The target is a bacterial DUF4254 domain-containing protein.

Target sequence: MAQMLTTETLGALIDKLAIVDLKLWHCQELLFGRADVPPSERQELEAKNTSLLSQRAHLIETIDRWIAQAIEDPSALVITSPQNKLYGRFRTDVEL

Starting minibinder: SNSSLSSEQKKLLEEMKEDLERNIAKLEELKKKNSNPEEREQIEELIERLKDLVKKIQARLDS

Backbone model:
């Protein structure tokens, strides 16, 4: 079965990276921005931090490959989906 | 209002910023090679979203 390098557009990948980075930032604030983090909560947050770092590394690699491939063959991939109706992409699901 | 950053937090935020800046540079290169005005505008929008995130990260590093 032939596969595209990714089934996602560049815009979708960038949106995911932004979300992961915001989650990492929030996780770091909860770990290091508070004085009295209970040990069990610290353990949970550190596990989430590790998972988010792994997701981030994968996204960065995927984006790098996407862009490199697009530079080599500009007609090969879609920059944004024709169905790029992005709802709340400046917000996660909490108003700041 | 913000607590001081630990060395681990500072290192992470700096790495996030550097990665985002590298992605911005790659997107600028992609935009430069794309002659479709609509696609160029879409790439520019993505660039601006990343620049906004970089600004937020830098503000935290400076605090």
């Amino acid at each position: 079965m032939a596969q595209m390098l990714t089934t996602e557009t560049l815009g979708a990948l960038i949106d995911k990276l932004a979300i992961v980075d915001l989650k990492l930032w929030h996780c770091q604030e909860l770990l290091f921005g508070r004085a009295d983090v209970p040990p069990s909560e610290r353990q949970e947050l550190e596990a989430k931090n590790t998972s988010l770092l792994s997701q981030r590394a994968h996204l960065i690699e995927t984006i790098d490959r996407w862009i490199a491939q697009a530079i080599e063959d500009p007609s090969a991939l879609v920059i944004t989906s024709p169905q790029n109706k992005l709802y709340g992409r400046f917000r996660t699901d909490v108003e700041l | 209002s913000n607590s001081s950053l630990s060395s681990e937090q500072k290192k992470l935020l700096e790495e996030m910023k550097e990665d985002l800046e590298r992605n911005i540079a790659k997107l600028e290169e992609l935009k430069k090679k794309n002659s479709n005005p609509e696609e160029r505008e879409q790439i520019e929008e993505l660039i601006e979203r990343l620049k906004d995130l970089v600004k937020k990260i830098q503000a935290r590093l400076d605090s």

All structures and outcomes described here are computational predictions, and none has been measured in an experiment.

The first variant is M16→L, in the binder's first helix. The methionine rests against the target's D21 and R56 and also makes a backbone hydrogen bond with R56. This variant underperforms the starting design in silico. It cannot be placed reliably on the target, so its contacts are unknown. One possibility is that branched leucine fits poorly where a slender, flexible methionine can settle. M16 stays.

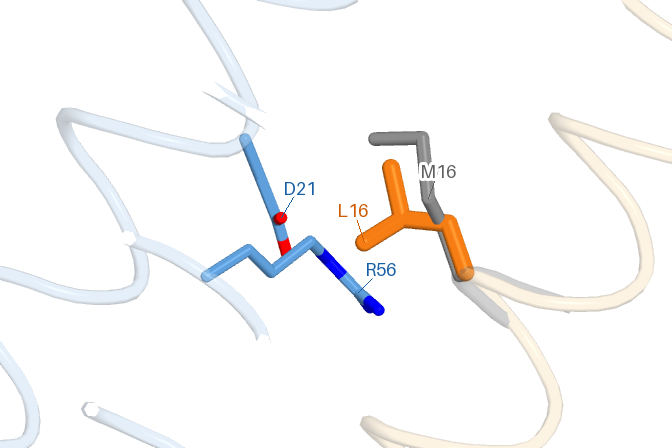
M16→L overlaid on the earlier pose near target D21 and R56, with the old side chain in gray, the new one in orange and target residues in blue. Only one of the repeated predictions is pictured each time, with dashes for its possible hydrogen bonds; the text counts only contacts that most of the models share.

E39→K reverses a charge in the binder's second helix, where the glutamate lies against the target's I79. The starting design outperforms this variant in silico and remains the running best. Again, no dependable binding arrangement emerges, leaving no contacts to explain the result.

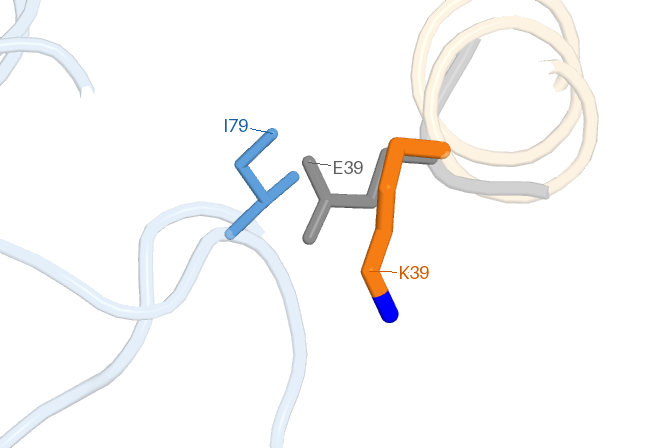
E39→K overlaid on the earlier pose, beside target I79.

Back in the first helix, L20→K replaces a leucine that only grazes the target's L17 and D21. The variant outperforms the starting design in silico and becomes the running best. The lysine forms a salt bridge with D21, and giving that acid a charged partner is the likely benefit. The whole binder also shifts: its L5 and Q9 now meet target W25, and its E8 meets target F32. Meanwhile, binder M16 lets go of target R56, and binder L27 leaves target L10. This repositioning may contribute too.

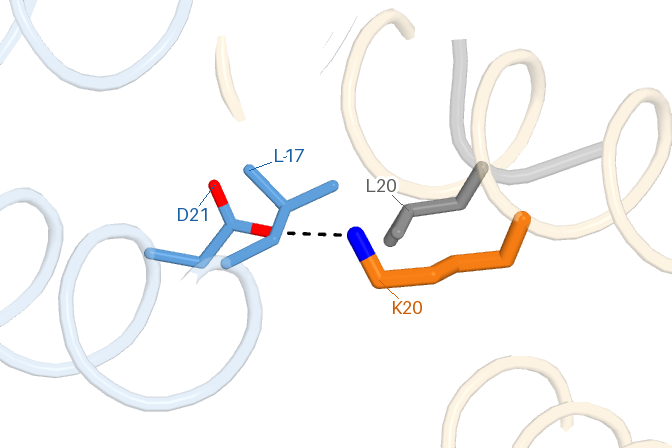
L20→K with target L17 and D21.

With K20 in place, E29→Q removes a charge from the binder's first helix. In the running best, this glutamate has no consistent partner on the target. The two designs perform about equally in silico, and the glutamate is kept. Glutamine reaches target I71, but binder Q42 loses its hydrogen bond to target T80, and binder K20 comes close to the similarly charged target R56. These changes may cancel out.

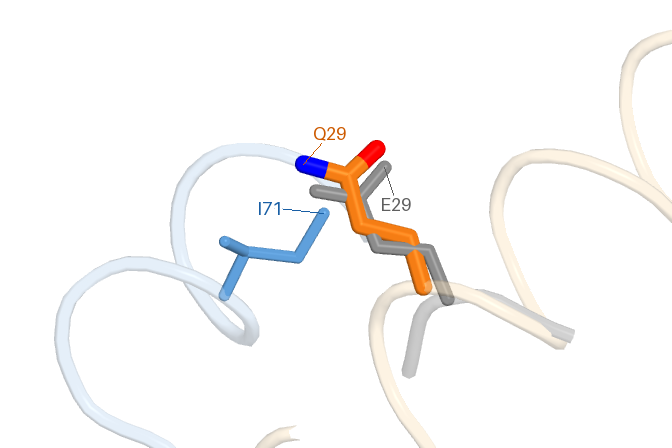
E29→Q beside target I71.

Q42→M alters a second-helix glutamine that sits against the target's loop residue T80 and hydrogen-bonds to it. In silico, the variant underperforms the running best. Methionine leans on target K85 instead. Binder I43 also loses touch with target I79, and a backbone hydrogen bond between binder E15 and target R56 disappears. A nonpolar side chain may be a poor match for the polar neighborhood of T80 and K85.

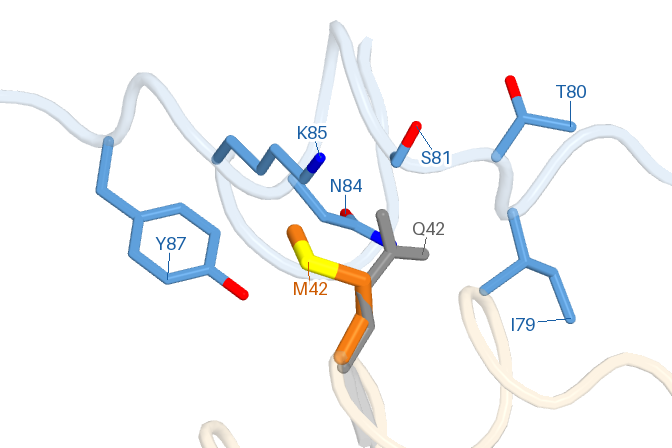
Q42→M among target I79, T80, S81, N84, K85 and Y87.

Near the end of the second helix, R60→L replaces an arginine that lies against the target's W25. This substitution underperforms in silico and is dropped. Leucine still touches the tryptophan, but binder M16 and I57 both lose contact with target L96. Arginine's long chain and flat, charged tip suit an aromatic ring, and they may hold this end of the binder in a better position.

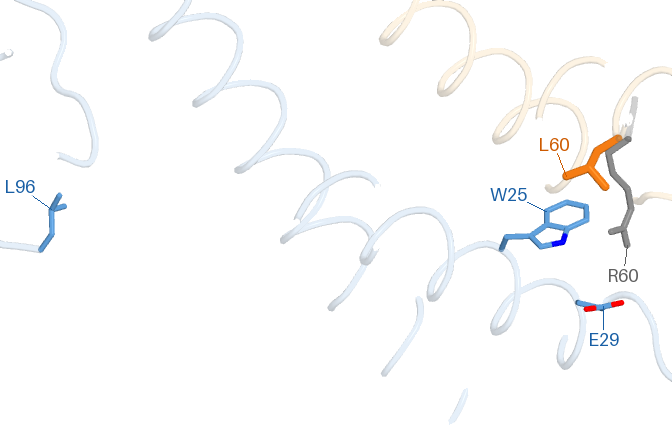
R60→L with target W25, E29 and L96.

Q9→N shortens a first-helix side chain by one carbon while keeping its amide. The glutamine touches the target's aromatic W25 and F32. The result is roughly a tie in silico, so Q9 stays. Asparagine settles against target Q28 instead, which suggests that this position can trade one neighbor for another at little cost.

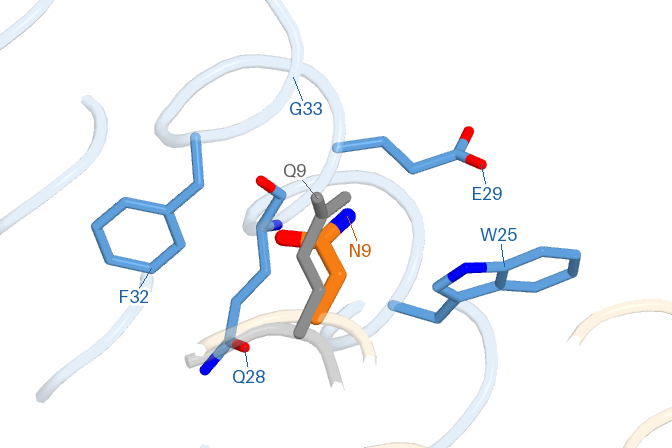
Q9→N among target W25, Q28, E29, F32 and G33.

K20→F puts an aromatic ring in place of the binder lysine that pairs with target D21. The variant underperforms the running best by a wide margin in silico. Phenylalanine makes contact with target L17, but the salt bridge is gone. Binder Q9 also parts from target F32, and binder Q42 loses its hydrogen bond to target T80. Since lysine beats both leucine and phenylalanine, matching the charge of D21 probably matters more here than covering L17.

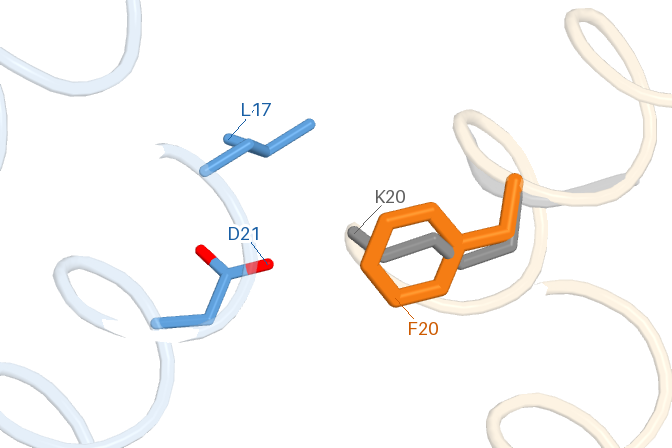
K20→F with target L17 and D21.

Q42→D places a short, acidic side chain in the second helix, where glutamine touches and hydrogen-bonds to target T80. It outperforms the running best in silico, and D42 is carried forward alongside K20. In this model, the aspartate gives up the T80 contacts and only brushes target K85, while binder M16 loses target L96. Those contacts do not explain a gain. Attraction to the positive K85 is plausible, since charges act without close packing, and it would fit aspartate doing better than either glutamine or methionine.

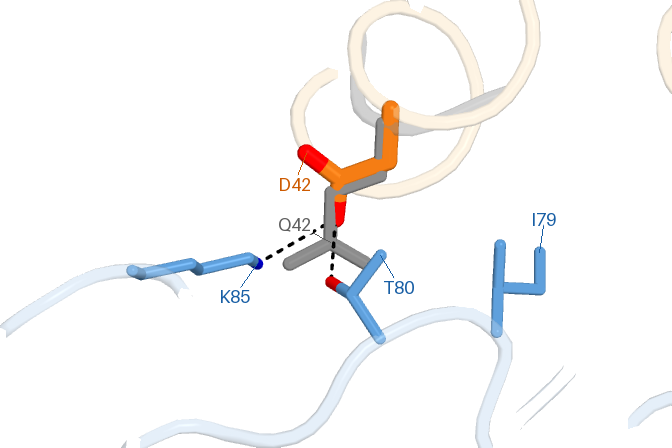
Q42→D with target I79, T80 and K85.

E39→K now returns in a binder carrying K20 and D42, where the glutamate makes only glancing contact with target I79. The variant underperforms in silico, so E39 is retained. This time its contacts can be seen: the lysine hydrogen-bonds to the backbone of target P74, S75 and L77, and rests against L77. Why that fails to help is unclear, although exposed hydrogen bonds often gain little because they replace bonds to water. The charge reversal is disfavored in both backgrounds.

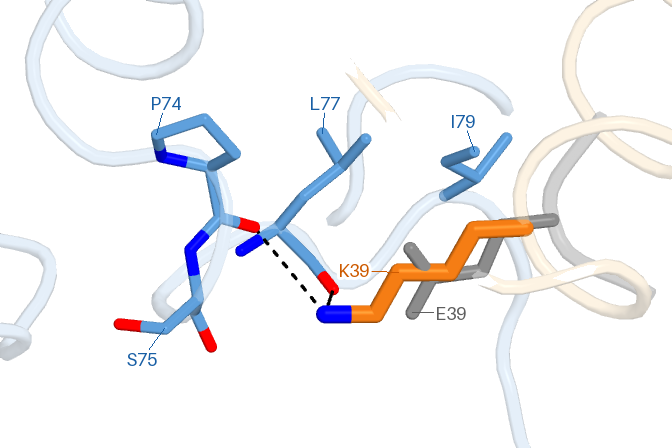
E39→K with target P74, S75, L77 and I79.

L13→V trims a first-helix leucine that presses against the target's W25. In silico, the running best far outperforms this variant. Valine hardly reaches the ring, and binder L5 and Q9 lose their hold on it too. Binder L53 also separates from target V94. Leucine's reach seems to support a whole cluster around the tryptophan, and valine's weaker preference for helices may add to the cost.

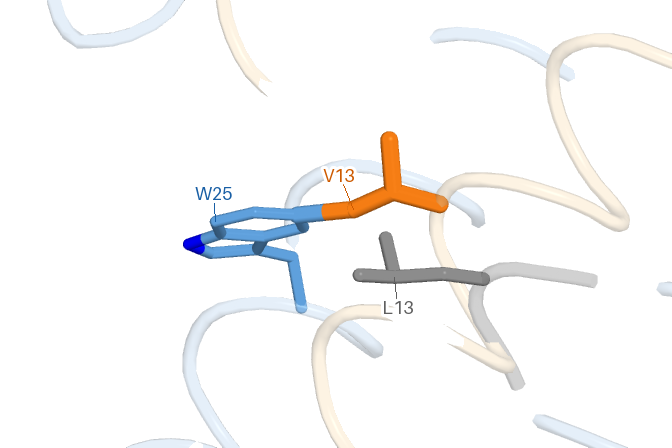
L13→V beside target W25.

M16→H introduces a polar ring where the binder's methionine now lies against target D21. The variant underperforms heavily in silico. Yet histidine touches and hydrogen-bonds to both D21 and R56 of the target. Binder D19 also gains a salt bridge to R56, while the backbone hydrogen bond between binder E15 and R56 is lost. The contacts alone do not account for such a drop. Perhaps the new bonds cannot repay the cost of taking a rigid, polar ring out of water.

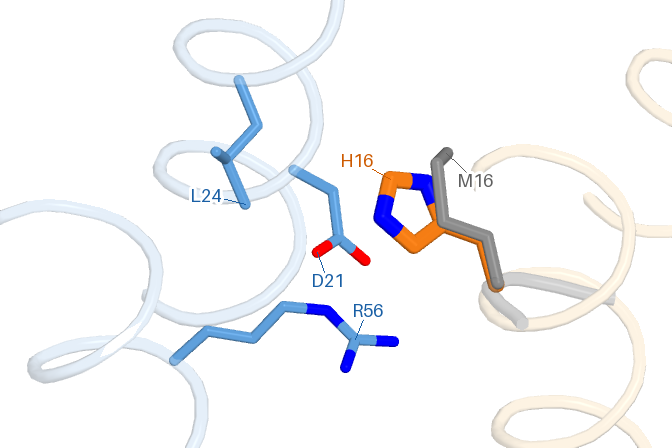
M16→H with target D21, L24 and R56.

At the same binder position, M16→D swaps the methionine next to target D21 for an acid. It greatly underperforms the running best in silico, and the prediction yields no trustworthy placement. Repulsion from D21 is a reasonable guess. Taken together, the leucine, histidine and aspartate variants suggest that this site prefers a side chain that is long, flexible and nonpolar all at once.

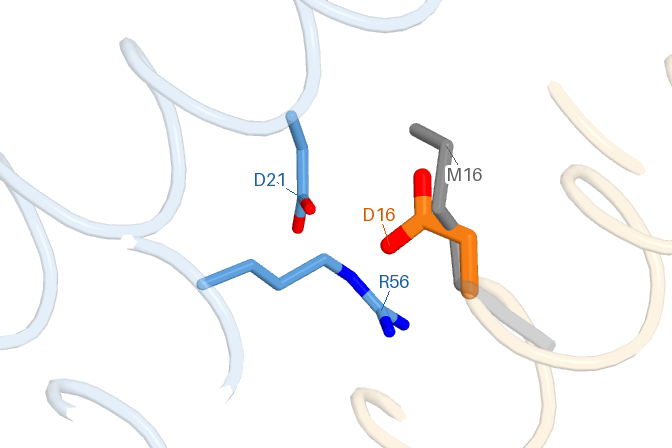
M16→D overlaid on the earlier pose, near target D21 and R56.

L5→Q puts a polar residue in the loop before the binder's first helix, where leucine touches target W25. Performance in silico is essentially unchanged, and L5 stays. Glutamine only skims the ring. Elsewhere, binder Q9 picks up target Q28 and binder L53 loses target V94. The contact from L5 appears to matter much less than the one from binder L13, even though both involve the same tryptophan.

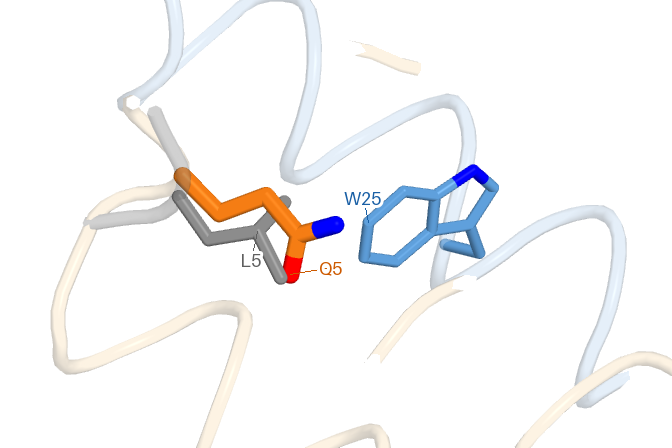
L5→Q beside target W25.

In the second helix, L53→M exchanges one nonpolar side chain for another at a position that rests on target V94. The variant underperforms in silico and is set aside. Methionine contacts target A18 instead, with no other contacts changing. The more compact leucine may simply fit better against the loop that carries V94.

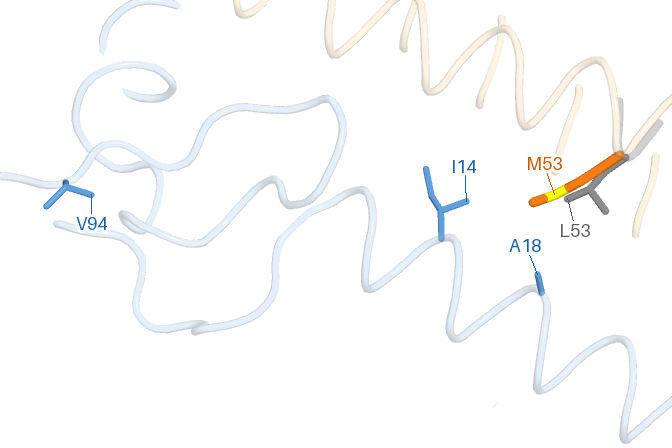
L53→M with target I14, A18 and V94.

D19→N turns a first-helix acid into an amide of nearly the same shape. The aspartate sits against the target's I60. This variant outperforms the running best by a large margin in silico and takes its place. Asparagine keeps the I60 contact, and the only other change is the loss of the backbone hydrogen bond between binder E15 and target R56, so the contacts offer no clear explanation. A neutral group is probably easier than a charged one to hold against a nonpolar isoleucine.

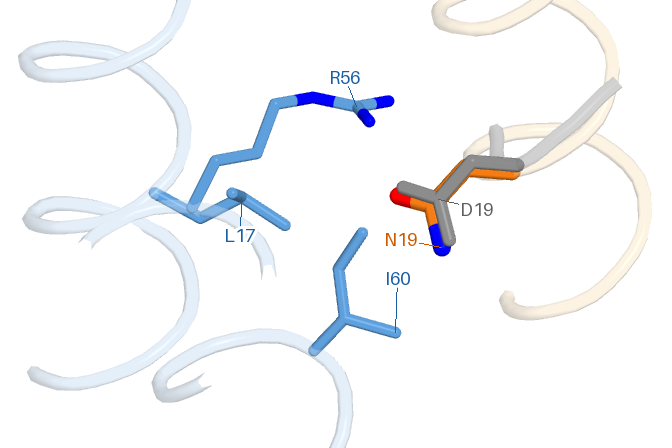
D19→N with target L17, R56 and I60.

The best design overall is D19→N + L20→K + Q42→D, which far outperforms the starting design in silico and has a confidently predicted interface.

Its sequence: SNSSLSSEQKKLLEEMKENKERNIAKLEELKKKNSNPEEREDIEELIERLKDLVKKIQARLDS

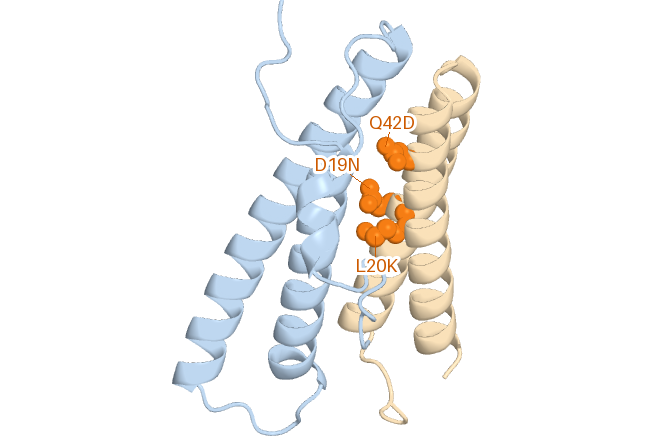
The whole final complex, with the target in pale blue, the binder in pale orange and the side chains changed by D19→N + L20→K + Q42→D as orange spheres.

Against this target, the predictions favor a binder whose first helix matches the mixed surface around target D21 and I60. That means a lysine at binder position 20 to pair with the acid, a flexible methionine at 16 and a neutral amide at 19. Target W25 is another focus, best served by a leucine at binder position 13 and an arginine at 60. At binder position 42, the preferred residue is aspartate, which hydrogen-bonds to target T80 in the final model, while 53 favors leucine against target V94.

Other modelled contacts complete the interface, though no variant tests them. Binder L46 and L50 cover target I14, and salt bridges join binder R22 and K26 to target D64, binder R49 to target D15, and binder K56 to target D93. Binder positions 5, 9 and 29 each tolerate the amide tried there.

The predictions disfavor shortening binder L13, replacing M16, and placing a nonpolar residue at 20 or 42, lysine at 39, methionine at 53 or leucine at 60. They appear to reward a suitable charge and shape at each position more reliably than extra hydrogen bonds.